User: The target is 3-hydroxyacyl-[acyl-carrier-protein] dehydratase FabZ from Vibrio atlanticus.

Target sequence: MTTEQTTMNITEIQELLPHRYPFLMVDRVTSFEKEKTLTAIKNVSVNEPQFTGHFPQLPVFPGVLILEAMAQATGLLAFKSFGAPSGNELYYFASVDKAKFRKPVVPGDQLVIEVEFLKERRGIASFNGVAKVDGVVVCSAELKCARREF

Starting minibinder: SEYAEKIKRRIERIANRLFPLIFKIVGLQPDLGEKDAVKAHFIINRYYALKRLAERSDDLEKVEKEFEKLFKEAEELYKEFIKEKKELENQ

Computed backbone of the complex, before any changes:
């Protein structure tokens, strides 16, 4: 009986993703099922650099960074399932569709990011993505990512 | 080589100018709409894809060209965001 690894710590994440401070948006992978699903978390802290800007009274975690967190989770799912990009291959977003931001995310929240692999055709992988705080959906989107020779 | 090192330094200069601009775009995005979040996301995603490729690629001239294009796109998006924010403030 073979047991597959279902979690990843930050060191393992950094081995697969090129993102670094301040735009590495996945702190931990909490569950993984090859070619199917991945769940990750992002802890939102008041000490993050994007909060030094225009939100002195009411810091709000930018929706663009929620999308970045989903994208990074899809990359981890794809790389763990199908292998990481090699050589001059690029893995990047082809499209984001039906993005909906339902509730603000603030310091103290933990984003639980759930991504589901749907299909792949000709190097384009399609995913559903949902982000939750305290079990409540705060963002959802459909994501397509591509592998291309640079 | 000396030639490759010159291109790497130019790429680094572009990336260093682009990074603060990305922060400005991210800071404005919560005041704007869902389509703006998607646009800003593509800038960030491309930035890191290109940074990683700059460490790997044998074609640094192509990487530099793509960074220059990304910088122009980020400038245009920033101007669009500033304009959109001002329009919302006048409502």
């Amino acid at each position: 009986m073979t047991t597959e690894q279902t979690t990843m710590n930050i060191t393992e994440i950094q081995e697969l993703l090129p993102h670094r401070y301040p735009f590495l948006m996945v702190d931990r992978v909490t569950s993984f099922e090859k070619e199917k699903t991945l769940t990750a978390i992002k802890n939102v802290s008041v000490n993050e650099p994007q909060f030094t800007g225009h939100f002195p009274q009411l810091p709000v975690f930018p929706g663009v960074l929620i999308l970045e967190a989903m994208a990074q989770a899809t990359g981890l799912l794809a790389f763990k399932s199908f292998g990481a990009p090699s050589g001059n291959e690029l893995y990047y977003f082809a499209s984001v569709d039906k993005a909906k931001f339902r509730k603000p995310v603030v310091p103290g929240d933990q984003l639980v990011i759930e991504v589901e692999f749907l299909k792949e055709r000709r190097g384009i992988a399609s995913f559903n993505g949902v982000a939750k705080v305290d079990g409540v959906v705060v963002c959802s989107a459909e994501l397509k990512c591509a592998r291309r020779e640079f | 080589s000396e030639y490759a090192e010159k291109i790497k330094r130019r790429i680094e200069r572009i990336a260093n100018r682009l990074f603060p601009l990305i922060f400005k775009i991210v800071g404005l995005q919560p005041d704007l709409g869902e389509k703006d979040a998607v646009k800003a996301h593509f800038i960030i995603n491309r930035y890191y894809a290109l940074k990683r490729l700059a460490e790997r690629s044998d074609d640094l001239e192509k990487v530099e060209k793509e960074f220059e294009k990304l910088f122009k796109e980020a400038e245009e998006l920033y101007k669009e965001f500033i304009k959109e924010k001002k329009e919302l403030e006048n409502q």

Every binding outcome here is judged from a predicted structure, so structures and outcomes alike are computed rather than measured.

What happens with V to Y at position 26 of the binder?

Advisor: V26, in helix 1, rests against target F23, P62, V64 and L65. The mutant ranks far lower than the starting design, which remains the baseline. Tyrosine hydrogen-bonds to target Q50 but leaves P62 and V64, and binder Q29 loses its hydrogen bonds to the target backbone at G63 and V64. The ring is probably too large for this site and unseats its neighbors.

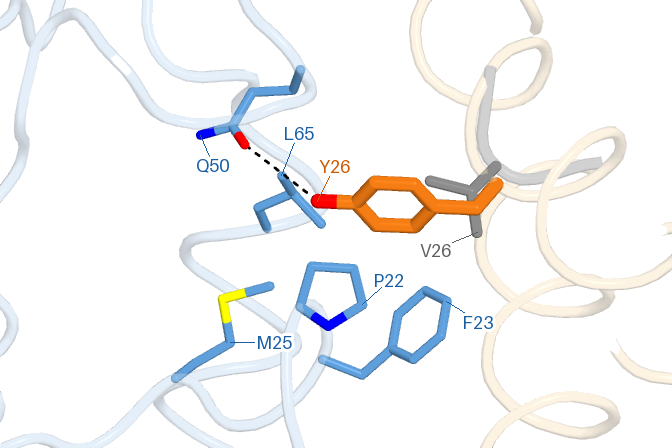
V to Y at position 26, with the old binder overlaid on the new pose: old side chain gray, new one orange, and target P22, F23, Q50 and L65 blue. Each close-up shows one of several predicted models, with close polar atoms joined by dashes; only those that persist from model to model count as bonds in the text.

User: What about A to T at position 37?

Advisor: A37, in helix 2, touches target V64 and F101. This mutant is expected to be a weaker binder than the baseline. Threonine keeps only V64, while binder E34 stops packing against target F101 and binder A40 leaves target V64. A branched, polar side chain seems to fit poorly in this close, nonpolar spot.

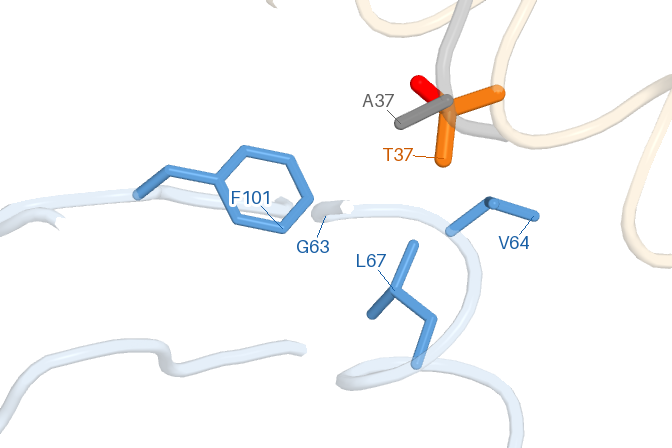
A to T at position 37, beside target G63, V64, L67 and F101.

User: And A to V at position 49?

Advisor: A49, in helix 2, only grazes target L90. The ranking is about the same, so alanine stays. Valine makes fuller contact with target L90 and reaches Y92, but extra nonpolar surface here apparently brings little.

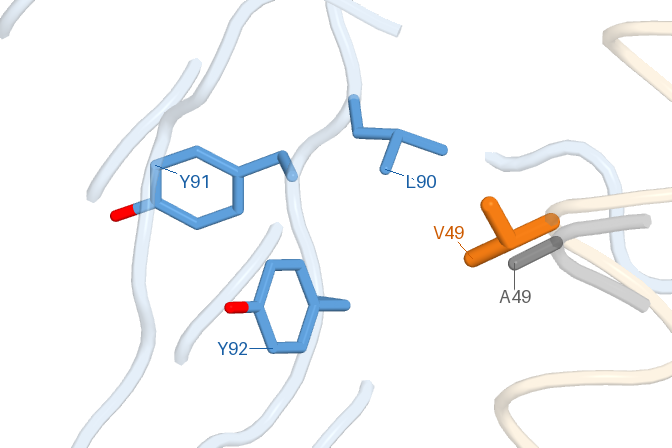
A to V at position 49, near target L90, Y91 and Y92.

User: How does A to N at position 49 compare?

Advisor: It replaces the same alanine at the edge of target L90. The mutant ranks higher and becomes the baseline. Asparagine lies against L90 and hydrogen-bonds to the backbone of target Y91, and binder D58 gains a bond to target N88. Since valine adds packing to no effect, the likely benefit is the amide pairing with the backbone of a target strand.

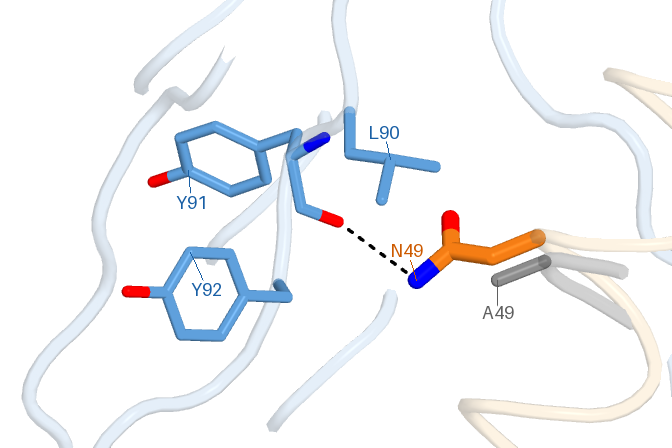
A to N at position 49, near target L90, Y91 and Y92.

User: What does F to S at position 19 do?

Advisor: Binder F19, in helix 1, covers target P22 and F23. The mutant ranks about level with the baseline and is not carried forward. Serine hardly reaches either residue, and binder D58 loses its bond to target N88. The ring appears dispensable, perhaps because other binder side chains cover the same patch.

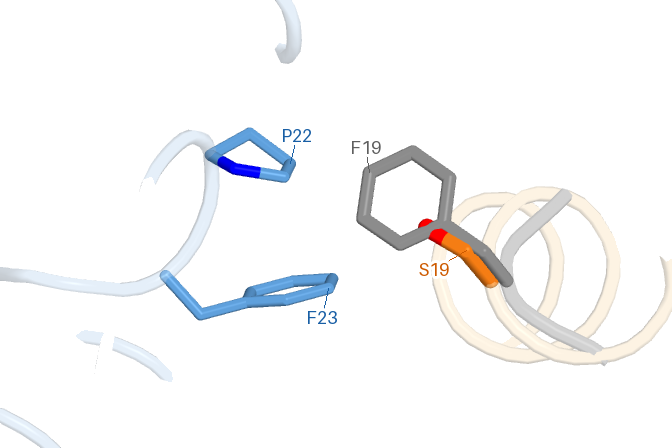
F to S at position 19, with target P22 and F23.

User: And R to W at position 52?

Advisor: R52, in helix 2, touches target P18 and hydrogen-bonds to the backbone of L16. Predicted binding is essentially unchanged, and arginine stays. Tryptophan gives up the hydrogen bond but contacts both target P18 and P85. Aromatic rings sit well against prolines, which may offset the loss.

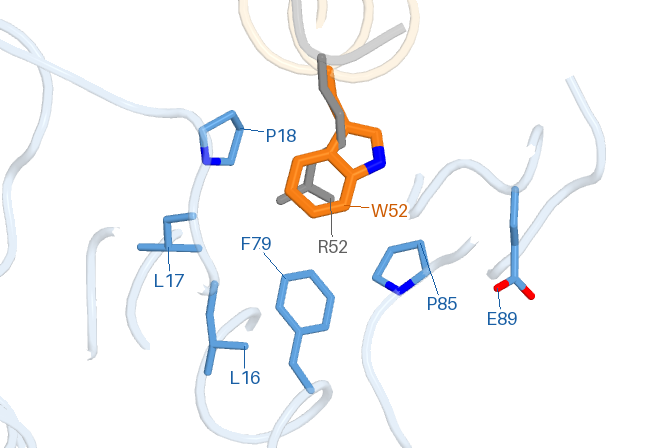
R to W at position 52, among target L16, P18, F79 and P85.

User: How about Y to Q at position 48?

Advisor: Y48, in helix 2, lies against target P18, H19 and F23 and hydrogen-bonds to the backbone of R20. The mutant ranks lower. Glutamine retains H19 and F23 but loses P18 and the backbone bond, and binder R52 and D58 lose hydrogen bonds too. Tyrosine probably suits this target loop because its rigid ring both packs broadly and holds a hydroxyl within reach of the backbone.

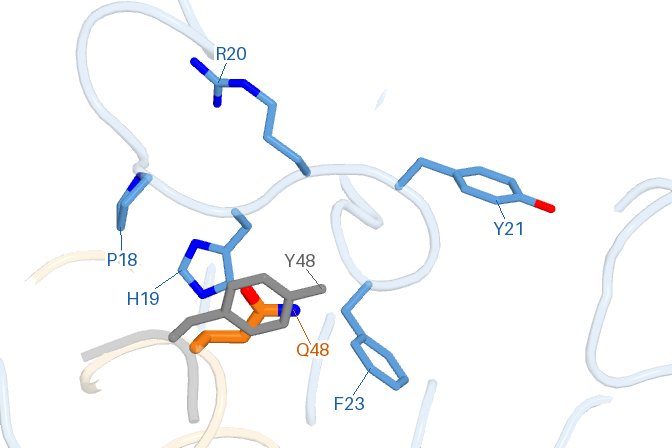
Y to Q at position 48, beside target P18, H19, R20 and F23.

User: What comes of R to K at position 52?

Advisor: The arginine again starts against target P18, bonded to the L16 backbone. With lysine, the design is expected to be a weaker binder. P18 contact survives but the bond does not, although binder R56 gains bonds to the target backbone at G87 and E89. Positive charge alone seems insufficient. Tryptophan loses the same bond without penalty, so lysine may suffer from having no broad, flat group to compensate.

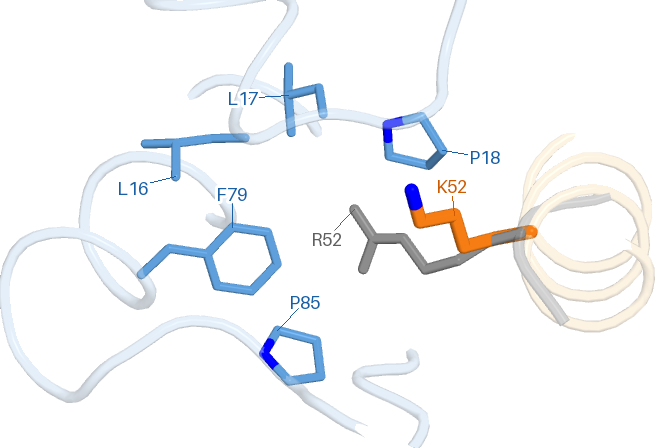
R to K at position 52, among target L16, P18, F79 and P85.

User: What about I to W at position 44?

Advisor: I44, in helix 2, contacts target F23 and E68. This mutant ranks far lower than the baseline. Tryptophan keeps both and adds target L65, but binder I22 and V26 lose target F23, and binder A37 loses target V64. The bulky indole likely crowds the patch that the two binder helices share.

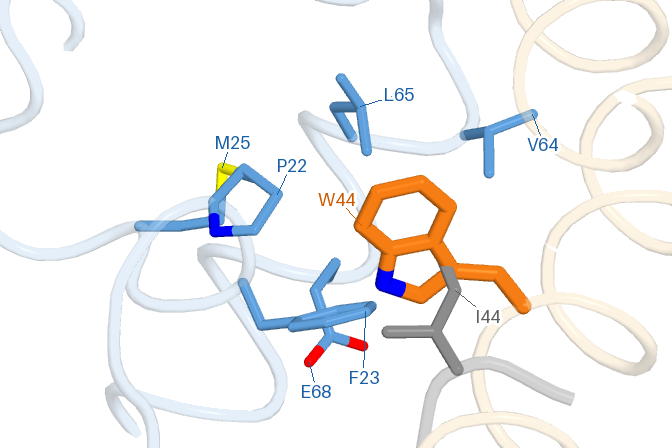
I to W at position 44, with target F23, V64, L65 and E68.

User: And E to I at position 34?

Advisor: E34, in helix 2, touches target F101 and hydrogen-bonds to its backbone. The ranking hardly moves, so the baseline stands. Isoleucine cannot form that bond but packs against target A99 and F101, apparently an even trade of polar for nonpolar contact.

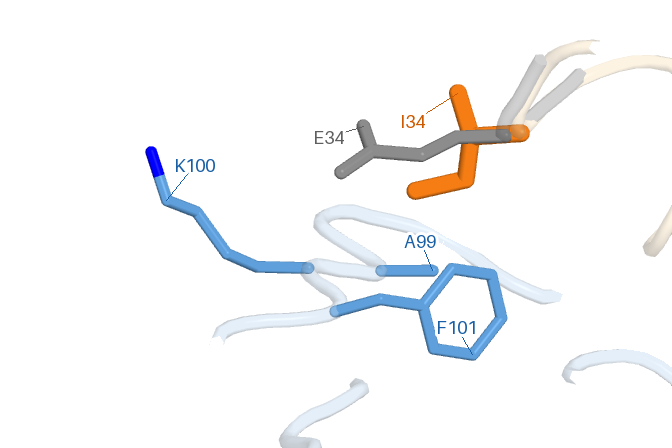
E to I at position 34, near target A99, K100 and F101.

User: What happens with H to F at position 41?

Advisor: In the baseline, H41 of helix 2 hydrogen-bonds to target E68. The mutant is expected to be a stronger binder and becomes the baseline, with N49 retained. Phenylalanine nestles among target L67, E68, A71, F93 and V96, a mostly hydrophobic pocket between helix and strand. Filling it is probably worth more than the histidine's hydrogen bond. Binder R52 also shifts its backbone bond from target L16 to E89.

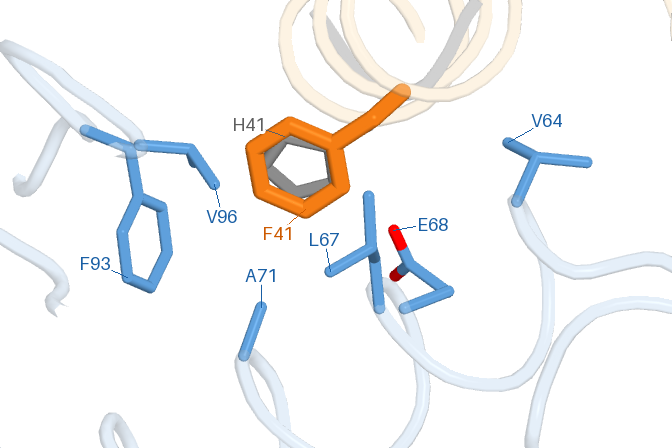
H to F at position 41, among target L67, E68, A71, F93 and V96.

User: How does V to S at position 38 fare?

Advisor: V38, one helical turn from binder F41, packs against target V96. The mutant ranks lower. Serine loses V96 and merely brushes target L67, while binder E34 loses its bond to the target F101 backbone. A small polar side chain likely leaves the rim of the hydrophobic pocket poorly covered.

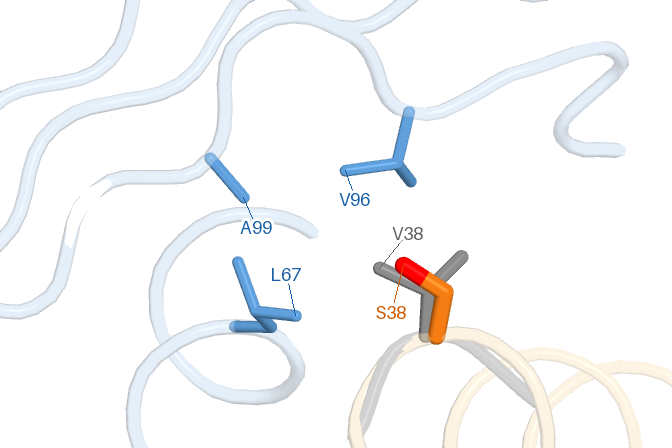
V to S at position 38, near target L67, V96 and A99.

User: And A to L at position 37?

Advisor: A37 still sits against target V64 and F101. A weaker binder is predicted. Leucine keeps both and adds target G63 and L67, but binder Q29 and E34 lose their bonds to the backbone of target V64 and F101, respectively. Together with the threonine result, this suggests that position 37 needs to stay small for its neighbors to seat properly.

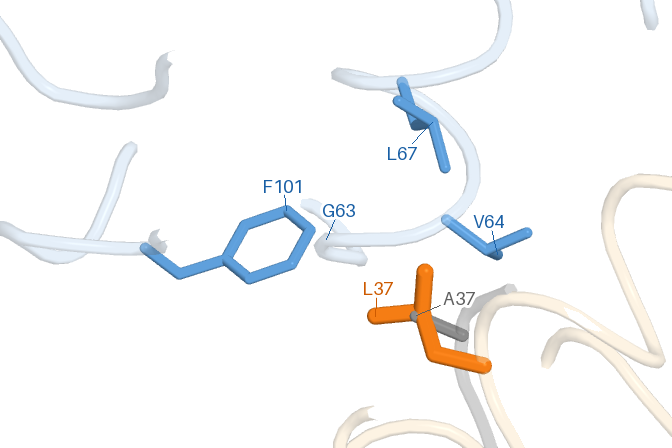
A to L at position 37, beside target G63, V64, L67 and F101.

User: What about F to L at position 23?

Advisor: The binder's F23, in helix 1, touches target P22, P49 and Q50. The mutant ranks on a par with the baseline and is not kept. Leucine trades those contacts for one with the target's own F23, so a different hydrophobic side chain seems able to serve here.

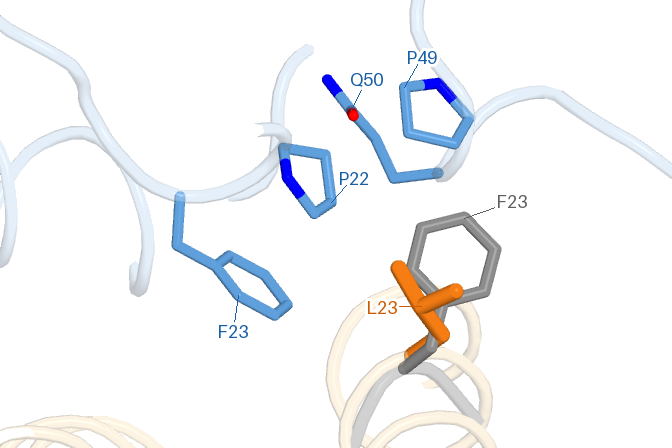
F to L at position 23 of the binder, with target P22, F23, P49 and Q50.

User: What does I to V at position 82 change?

Advisor: I82, in helix 3, has no consistent contact with the target. The ranking stays about the same, and isoleucine remains. Valine makes no lasting contact either, and trimming one carbon away from the interface presumably leaves the binding surface intact.

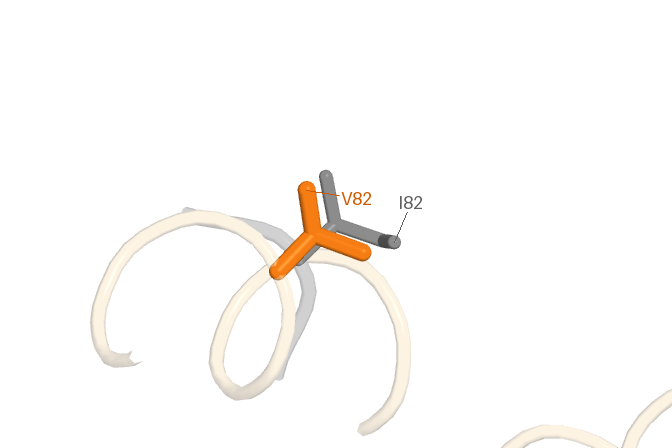
I to V at position 82, with no target residue near enough to show.

User: And L to P at position 50?

Advisor: L50, in helix 2, leans on target F150. This mutant ranks lower. Proline has no sustained target contact, and packing shifts elsewhere, with binder I44 leaving target E68 and binder R52 leaving target P85. Proline lacks the backbone NH that a helix relies on, so distortion of helix 2 may add to the cost of the lost contact.

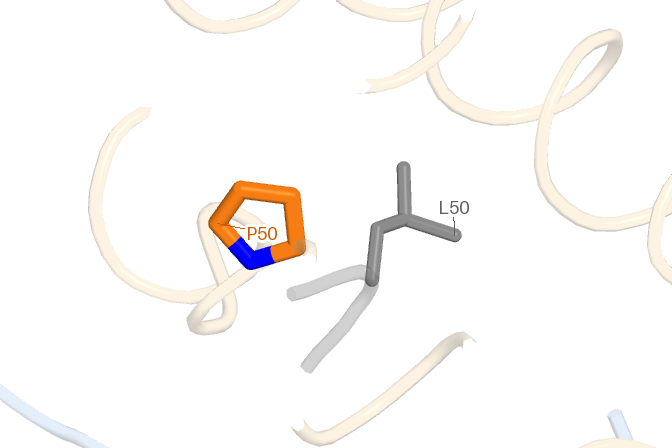
L to P at position 50, with the old binder overlaid on the new pose and no target residue near enough to show.

User: How about L to Q at position 53?

Advisor: L53, in helix 2, contacts target N88, L90 and F150. Expected binding is much the same, so leucine stays. Glutamine keeps L90 and F150. Binder R56 and S57 also gain contact with F150, while binder R52 comes away from target P18 and P85, and these changes may roughly cancel.

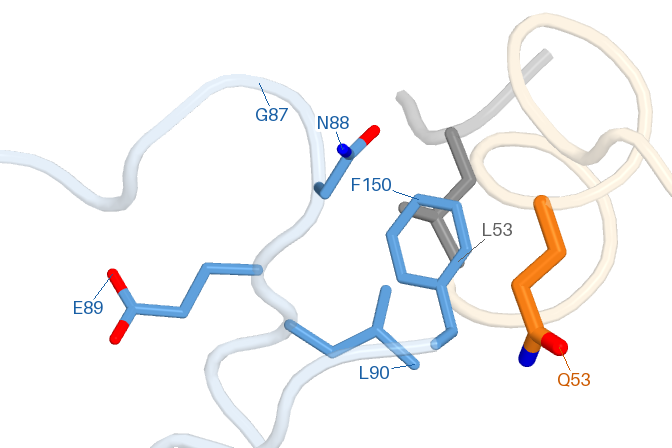
L to Q at position 53, near target N88, L90 and F150.

User: What happens with N to E at position 45?

Advisor: N45, in helix 2, hydrogen-bonds to target E68 and touches F93. The mutant ranks higher and becomes the baseline. Glutamate packs against both residues and forms a hydrogen bond to target H19. Binder I44 also regains target F23, and binder R52 returns to the target L16 backbone. The new carboxylate lies close to the like charge of E68, which is normally unfavorable, so reaching H19, along with those nearby adjustments, probably outweighs the repulsion.

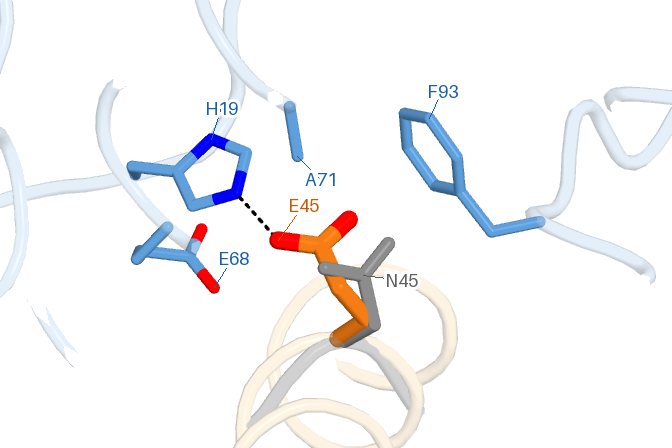
N to E at position 45, among target H19, E68, A71 and F93.

User: Which design is best overall?

Advisor: The best carries three substitutions, all in helix 2: A to N at position 49, H to F at position 41 and N to E at position 45. It ranks far higher than the starting design, and its interface is predicted with confidence.

Final sequence: SEYAEKIKRRIERIANRLFPLIFKIVGLQPDLGEKDAVKAFFIIERYYNLKRLAERSDDLEKVEKEFEKLFKEAEELYKEFIKEKKELENQ

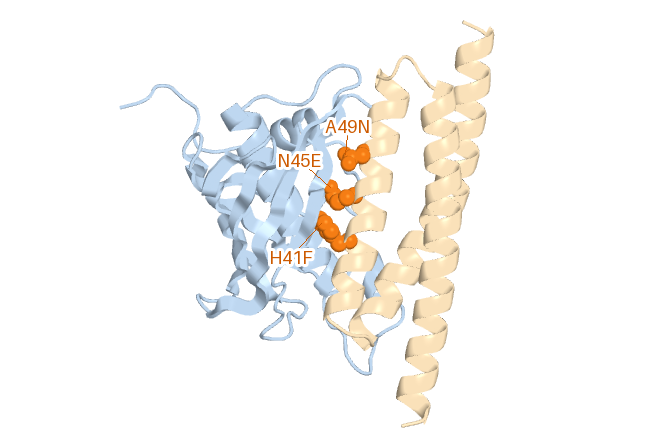
The whole final complex, with the target pale blue, the binder pale orange and the substituted side chains as orange spheres.

User: What does this target want from a binder?

Advisor: The predictions favor an interface carried by helix 2, with hydrophobic packing beside well-placed hydrogen bonds. Phenylalanine at binder position 41 fills the pocket around target L67, A71, F93 and V96, with a nonpolar valine at 38 beside it. Glutamate at 45 reaches target H19, tyrosine at 48 packs against the same loop and bonds to its backbone, and asparagine at 49 bonds to the backbone of target Y91. At 52, arginine or tryptophan is preferred to lysine.

Around target F23 and V64, the predictions favor compact side chains: valine at binder position 26, alanine at 37 and isoleucine at 44. Larger replacements there make new contacts but cost their neighbors existing ones. Binder positions 19, 23, 34, 53 and 82 tolerate the one substitution tried at each.

The changes to avoid, on these predictions, are above all bulky aromatics at 26 or 44, followed by larger side chains at 37, serine at 38, glutamine at 48 and proline within the helix at 50.